# Shaping a nanobody against a DUF2141 protein

The surface this nanobody covers is a stretch of β-sheet bordered by loops, with exposed backbone, acidic side chains and a patch of hydrophobic ones. It belongs to our target, a DUF2141 domain-containing protein from Sphingomonadales. All structures and binding effects described here come from computer prediction, not laboratory measurement.

Target sequence: MTITIAGLRNDKGVVQYCAAPRGSAFPDCEGTGVISGSVPISGQSATITLPRLANGEWAIAVFHDRNANGELDTFAGIPREGYGFSRNPGFRPRAPRFDEAVIELAGNANIDIRMRYLF

Starting nanobody: QVQLQESGGGLVQAGDSLRLSCTTSGSISSIHFVGWFRQAPGEEREFGASIYSDGSTYYADSVKGRFTISRDNAKNTVYLQMNSLKAEDTAVYYCAANLRAFSFTSGTERYWGQGTQVTVSS

In silico complex, binder last:
Amino acid sequence: MTITIAGLRNDKGVVQYCAAPRGSAFPDCEGTGVISGSVPISGQSATITLPRLANGEWAIAVFHDRNANGELDTFAGIPREGYGFSRNPGFRPRAPRFDEAVIELAGNANIDIRMRYLF
Amino acid sequence: QVQLQESGGGLVQAGDSLRLSCTTSGSISSIHFVGWFRQAPGEEREFGASIYSDGSTYYADSVKGRFTISRDNAKNTVYLQMNSLKAEDTAVYYCAANLRAFSFTSGTERYWGQGTQVTVSS
Repeated sequence: MTITIAGLRNDKGVVQYCAAPRGSAFPDCEGTGVISGSVPISGQSATITLPRLANGEWAIAVFHDRNANGELDTFAGIPREGYGFSRNPGFRPRAPRFDEAVIELAGNANIDIRMRYLF
Repeated sequence: QVQLQESGGGLVQAGDSLRLSCTTSGSISSIHFVGWFRQAPGEEREFGASIYSDGSTYYADSVKGRFTISRDNAKNTVYLQMNSLKAEDTAVYYCAANLRAFSFTSGTERYWGQGTQVTVSS
């Protein structure tokens, strides 16, 4: 799976990511089978490559960690950093459900995620 | 819940090397982020180096090229190898961990160790 991140506000810090299988606590990226990590930013984009992801249903979440300290700062449960999800669901005053971000992986996939900044 | 214990601090001379250890109470391969931070007297705690669950690493500019973060999953331990130590590296070094990548409902939950003193004399 190759994930292209677009619409990053700047190139400071890193993009942190989570690939969560069905049955995980998405978008709280914890549980068995969750894949997580970070990638560098180039210009206003970043690329995440997950070559060994098992076939099946996945949801992807990302955030722009501007100081690379590993923390997502929130205000009233809404991220203060840039964030994004697979399938680019429209804004709601809640986190997306797994089914709103789910992708079916069968072999290779190319996923585009557009970053959102509310602040 | 995760508990973190730092070890390996001490007094060394400038130019020496030192390896810090951070042992976790849980499986380290399932922890999203483990990082080393440091706080010099009278200063704010600053980020040094981190390792993510996929093995990717990140370094602050002040330590890049001199410090190396690594892990041993069998021992549930993260290491900070500090080479070419300087007087300005004198600080209390803290290990920190985030169990999950992020939480949109409560933000990032972080656990801290108690710290280990590193003193670099000239």

Residues are numbered sequentially along each chain, not by an antibody scheme. At the start, the binder's CDR1 and CDR2 loops meet the target strand around Ser36 to Ser38, while CDR3 reaches the target's hydrophobic Phe63 and Leu72 and acidic Asp28, Glu30 and Glu71. Each candidate is built from and compared with the template, the best design so far.

## Candidate 1: S106H

Here we examine S106H, in CDR3. Predicted binding is essentially unaffected. The serine has no stable contact with the target, whereas histidine hydrogen-bonds to target Glu30. Meanwhile, binder Thr108 loses its hydrogen bond to the backbone of target Leu72, so gain and loss may cancel. The starting design remains the template.

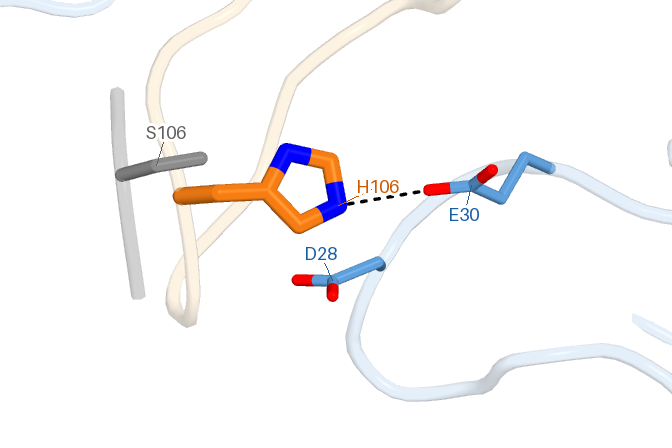
S106H beside target Asp28 and Glu30, with the old side chain gray, the new one orange and target residues blue. Each close-up shows one of several predicted models, with close polar atoms joined by dashes; a bond that most other predictions lack is treated as absent in the text.

## Candidate 2: R110I

The binder with R110I, in CDR3, is predicted to underperform the template. The arginine lies against target Glu71, forms a salt bridge with it and hydrogen-bonds to the backbone of target Asn69. An isoleucine side chain can supply neither polar interaction, a plausible cause, although the variant cannot be placed reliably on the target. Arginine stays.

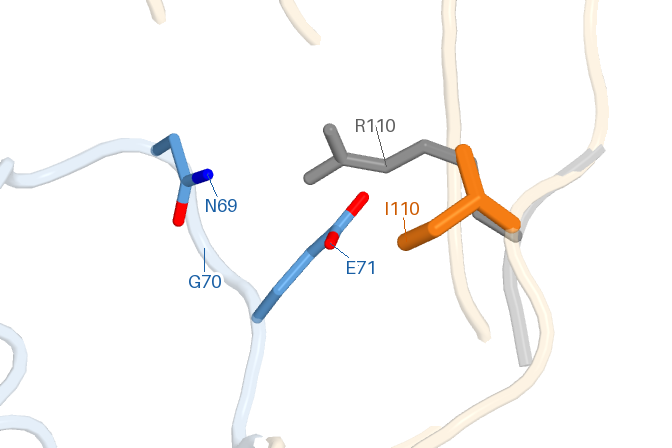
R110I overlaid on the template's pose, near target Asn69, Gly70 and Glu71.

## Candidate 3: D54N

D54N, in CDR2, seems to enhance predicted affinity greatly. Like the aspartate, asparagine hydrogen-bonds to target Tyr17 and rests on Gly37, but it adds a hydrogen bond to the backbone of target Ser38.

An amide can donate hydrogen bonds, which a carboxylate cannot, and it costs less to bury. Both properties probably suit this strand. The gain comes even though binder Thr108 loses its backbone bond to target Leu72. D54N joins the template.

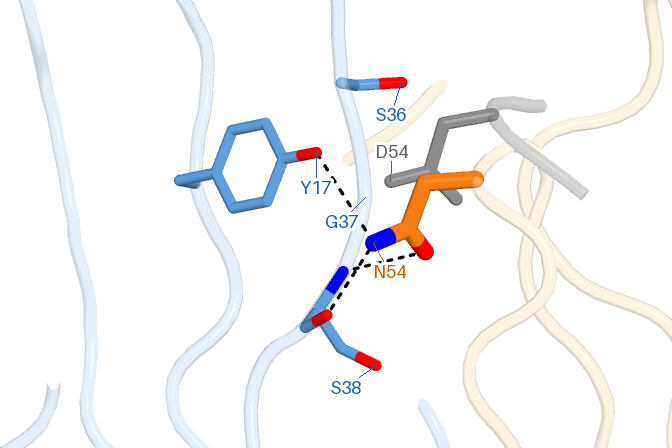
D54N with target Tyr17, Ser36, Gly37 and Ser38.

## Candidate 4: S56H

Next we examine S56H, also in CDR2. Modelled binding is enhanced by it. The serine hydrogen-bonds to both the side chain and the backbone of target Ser38. Histidine keeps the backbone bond and lays its ring along target Ser38, Val39 and Pro40. Covering more of the strand while staying polar is the likely benefit, and S56H is carried forward.

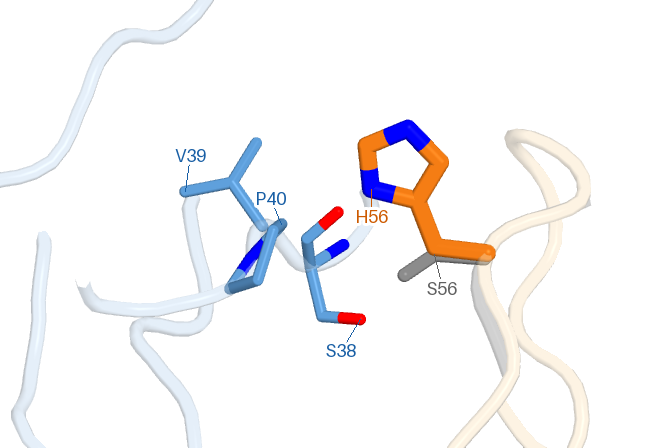
S56H alongside target Ser38, Val39 and Pro40.

## Candidate 5: N54H

The binder with N54H is predicted to fall far short of the template. The asparagine's contacts with target Tyr17, Gly37 and Ser38 give way to a hydrogen bond with the backbone of target Ser36. Its neighbours suffer too: binder Ser53 loses its own bond to that backbone, and binder Tyr52 loses touch with target Gly37. The ring appears too bulky for a site that fits a small amide, so asparagine stays.

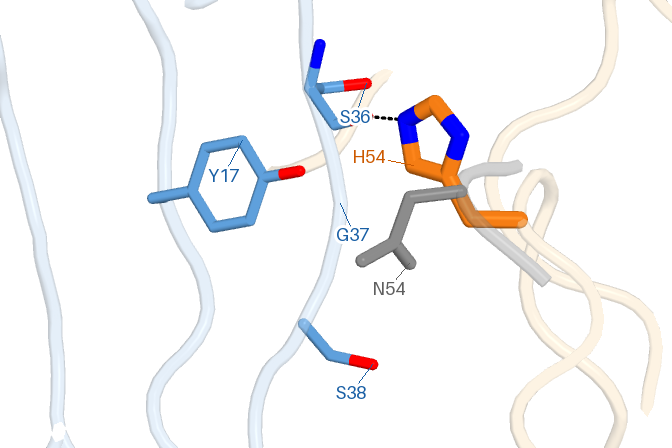
N54H with target Tyr17 and the strand from Ser36 to Ser38.

## Candidate 6: F33N

F33N, in CDR1, seems to leave computed affinity intact. The phenylalanine rests on target Asn69 and Gly70, while asparagine finds no lasting partner. Elsewhere, the binder's framework residue Phe47 picks up target Ala68, and binder Tyr52 lets go of target Gly37. Either the original ring contributes little or the new packing compensates. The template is unchanged.

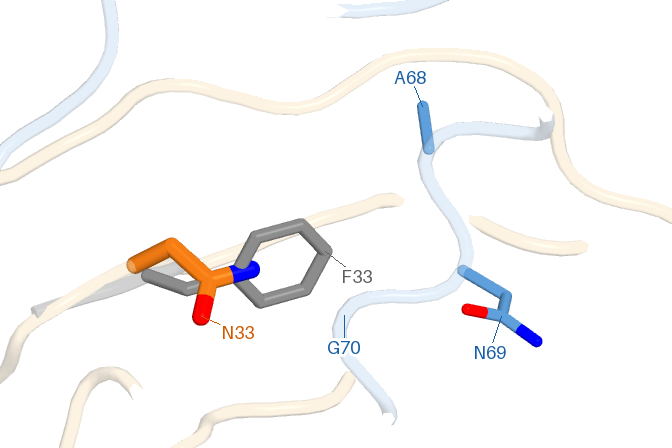
F33N near target Ala68, Asn69 and Gly70.

## Candidate 7: F33I, Y52S, Y58K and F102T

Here F33I, Y52S, Y58K and F102T, spanning all three CDRs, are examined together. Predicted binding is sharply diminished.

Each mutation removes an aromatic ring. In the template, binder Phe33 covers target Asn69 and Gly70, and binder Tyr52 covers target Gln16, Gly37 and Ser38. Binder Tyr58 meets target Gly13, Val14 and Ala68, while binder Phe102 reaches the patch around target Phe63 and Leu72. Losing so much packing may be the problem, but there is no trustworthy pose and no single mutation can be blamed. None is kept.

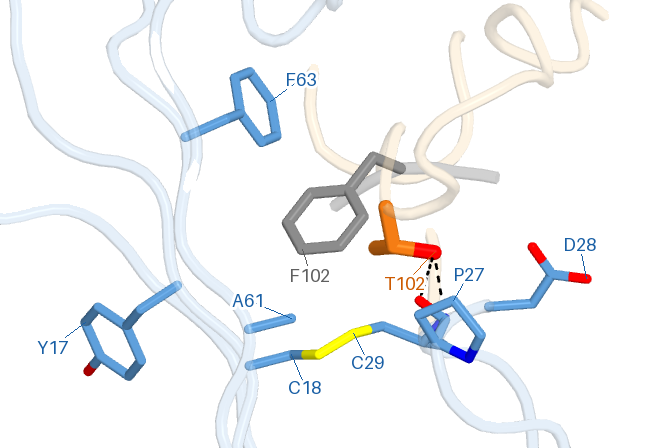
F102T amid target residues including Tyr17, Cys18, Cys29, Ala61 and Phe63.

## Candidate 8: H32I

The binder with H32I, in CDR1, is expected to underperform the template by a wide margin. The histidine hydrogen-bonds to target Gln16 and Ser36 while lying against Ser36 and Gly37. The variant's placement is uncertain, but isoleucine's branched hydrocarbon cannot make those bonds and is probably a poor match for this polar spot. Histidine stays.

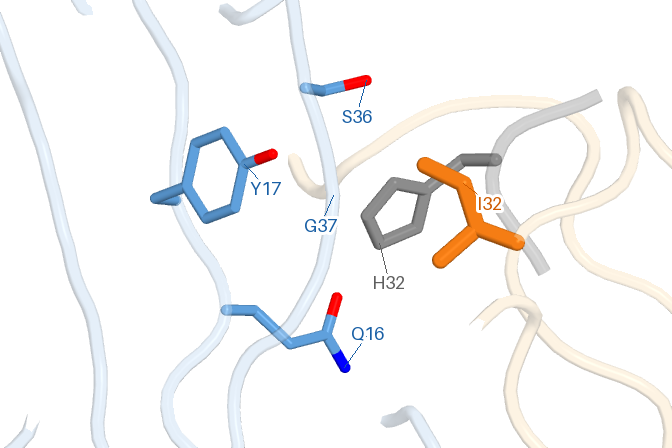
H32I with target Gln16, Tyr17, Ser36 and Gly37.

## Candidate 9: Y52F, H56K, Y58F and R100H

Y52F, H56K and Y58F in CDR2, with R100H in CDR3, seem to diminish predicted affinity severely. Binder Phe52 keeps target Gln16 and Ser38 but loses Gly37. Binder Phe58 keeps target Val14 and Ala68 but loses Gly13, including a backbone hydrogen bond. Binder Lys56 gives up the histidine's hold on the strand, and binder His100 touches target Glu30 without a salt bridge.

A new bond from binder Ser50 to the backbone of target Ala68 evidently does not compensate. The individual effects cannot be separated, and the whole set is dropped.

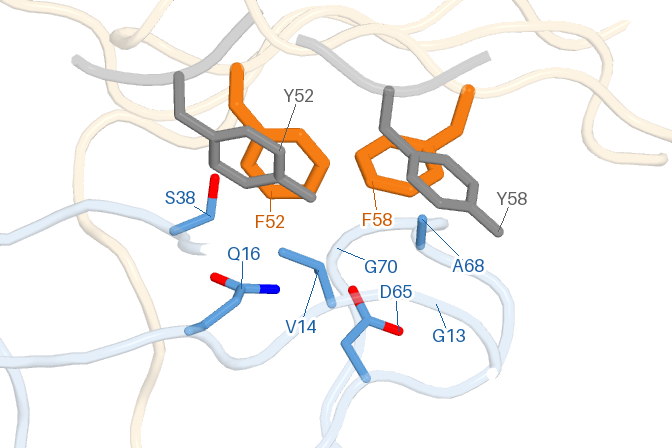
Y52F and Y58F with target residues including Gly13, Val14, Gln16, Ser38 and Ala68.

## Candidate 10: H32Y, N54D, H56S and Y58R

This candidate combines H32Y in CDR1 with N54D, H56S and Y58R in CDR2. Modelled binding is greatly diminished. The set reverses both earlier gains, puts a larger ring where histidine bonds to target Gln16 and Ser36, and replaces the tyrosine lying on target Val14. The reversals probably contribute, but without a dependable pose the contacts cannot say more. The template stands.

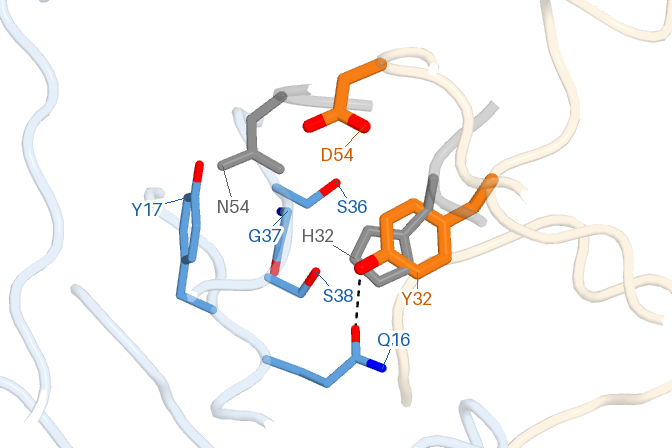
H32Y and N54D near target Gln16, Tyr17 and Ser36 to Ser38.

## Candidate 11: R110Y

The binder with R110Y trails far behind the template in predicted binding. Tyrosine preserves both the hydrogen bond to the backbone of target Asn69 and the packing against Glu71. What disappears is the salt bridge. Since neutral isoleucine also loses ground here, the positive charge is probably what matters, and arginine is retained.

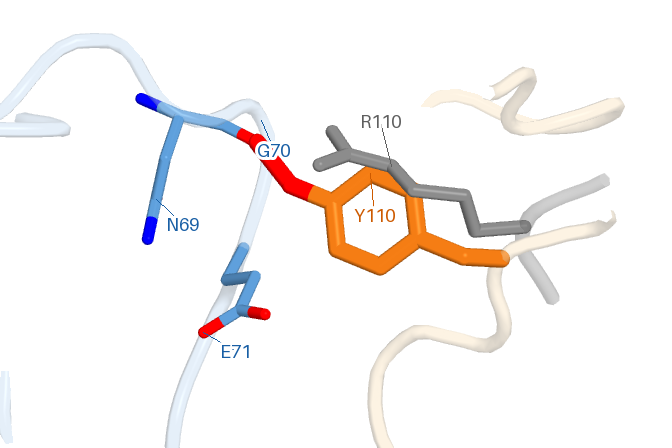
R110Y beside target Asn69, Gly70 and Glu71.

## Candidate 12: R100Y

R100Y seems to leave modelled affinity about where it is. This CDR3 arginine also forms a salt bridge, with target Glu30. Tyrosine forfeits it but still lies against Glu30 and extends to target Gly31, which may make up the difference. The same substitution can thus have very different costs at two salt bridges. The template keeps its arginine.

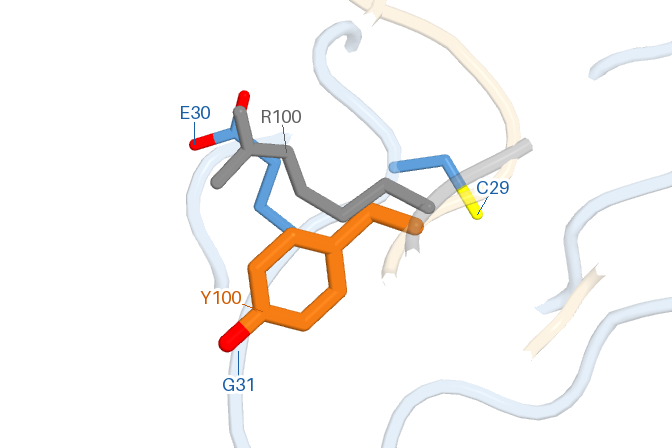
R100Y beside target Cys29, Glu30 and Gly31.

## Candidate 13: Y58N, F102P, S103D and T105S

Here we examine Y58N in CDR2 with F102P, S103D and T105S in CDR3. Predicted binding is enhanced.

Much of the local picture looks unpromising. Binder Asn58 retains only target Val14. Binder Pro102 keeps target Phe63 and Leu72 and adds Gln16, but loses the phenylalanine's other contacts, including a backbone bond to target Cys29. Binder positions 103 to 105 stop hydrogen-bonding to target Asp28, and the new aspartate puts a like charge near it.

In exchange, binder Ser105 bonds through its backbone to target Thr74 and touches Gly77. Binder Phe104 gains target Ile78 and Arg94, and binder Thr108 settles against target Glu71. The loop may be reseating itself, perhaps stiffened by proline, but no mutation can be credited alone. All four enter the template.

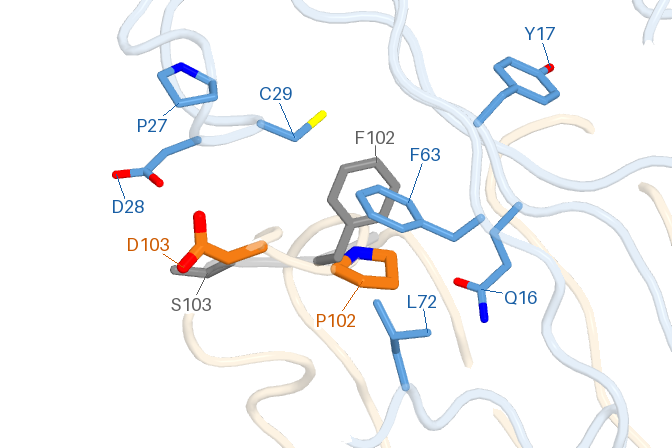
F102P and S103D with target residues including Gln16, Asp28, Phe63 and Leu72.

## Candidate 14: Y52L

The binder with Y52L, in CDR2, is predicted to underperform the template badly. The tyrosine lies across target Gln16, Gly37 and Ser38, where glycine's lack of a side chain leaves room for a flat ring. Leucine yields no reliable pose, and its shorter, branched shape probably cannot cover the same surface. Tyrosine stays.

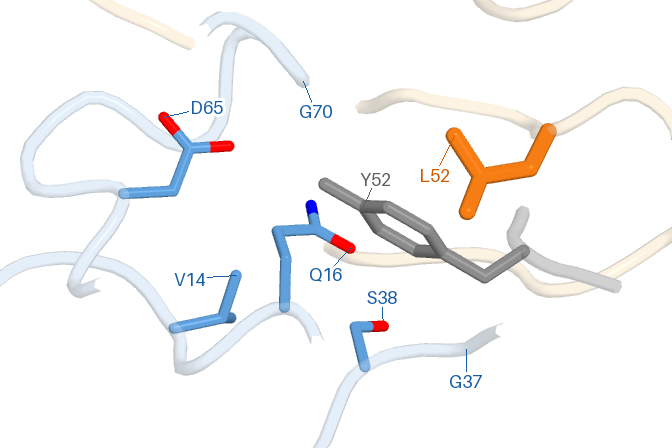
Y52L with target residues including Gln16, Gly37 and Ser38.

## Candidate 15: F33R

F33R, in CDR1, seems to diminish computed affinity steeply. The variant cannot be positioned with confidence, so its contacts are unknown. Losing the ring's contact with target Asn69 and Gly70 is unlikely to be the whole explanation, since asparagine is tolerated in an earlier template. A long, charged side chain may simply be hard to accommodate here. The mutation is not kept.

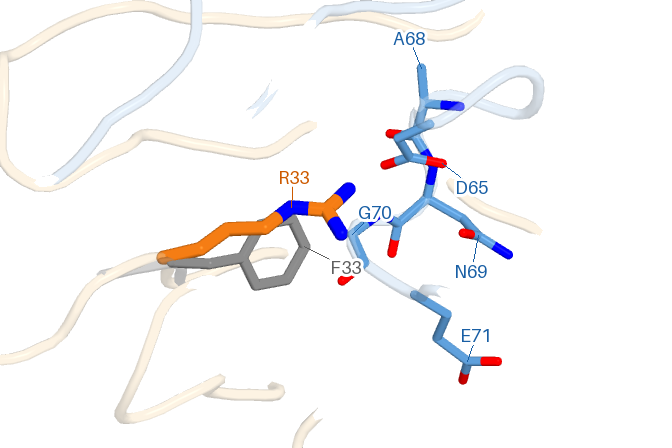
F33R overlaid on the template's pose, near target Asp65 and Ala68 to Glu71.

## The final design

The best design is candidate 13, carrying D54N, S56H, Y58N, F102P, S103D and T105S. It is predicted to bind far better than the starting nanobody, and its interface is modelled with confidence.

Final sequence: QVQLQESGGGLVQAGDSLRLSCTTSGSISSIHFVGWFRQAPGEEREFGASIYSNGHTNYADSVKGRFTISRDNAKNTVYLQMNSLKAEDTAVYYCAANLRAPDFSSGTERYWGQGTQVTVSS

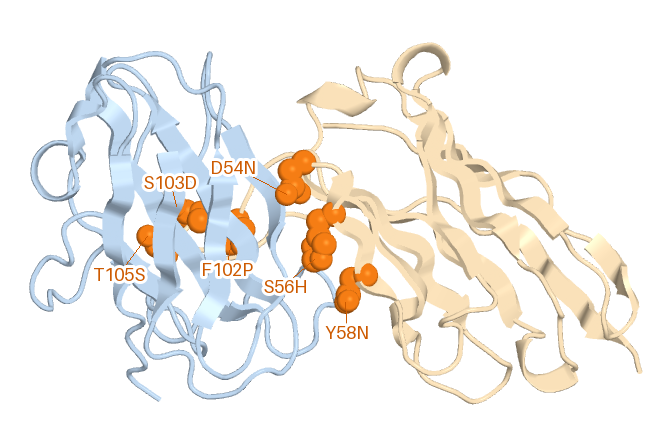
The final complex, with the target pale blue, the binder pale orange and side chains that differ from the start as orange spheres.

## What this target wants

Along the target strand from Ser36 to Val39, the predictions favor flat rings and neutral hydrogen-bonding groups on the binder: histidine at 32, tyrosine at 52, a compact amide at 54 and histidine at 56. Opposite target Glu71, they favor a positive charge, supplied by binder Arg110. At the hydrophobic patch around target Phe63, the preferred design presents Pro102 and Phe104, though its CDR3 mutations are supported only as a package with Y58N.

The binder has some latitude, with histidine tolerated at 106, tyrosine at 100 and asparagine at 33. The predictions argue against branched aliphatic side chains at 32 or 52, aspartate or histidine at 54, a neutral residue at 110, arginine at 33, and stripping the rings from 33, 52, 58 and 102 all at once.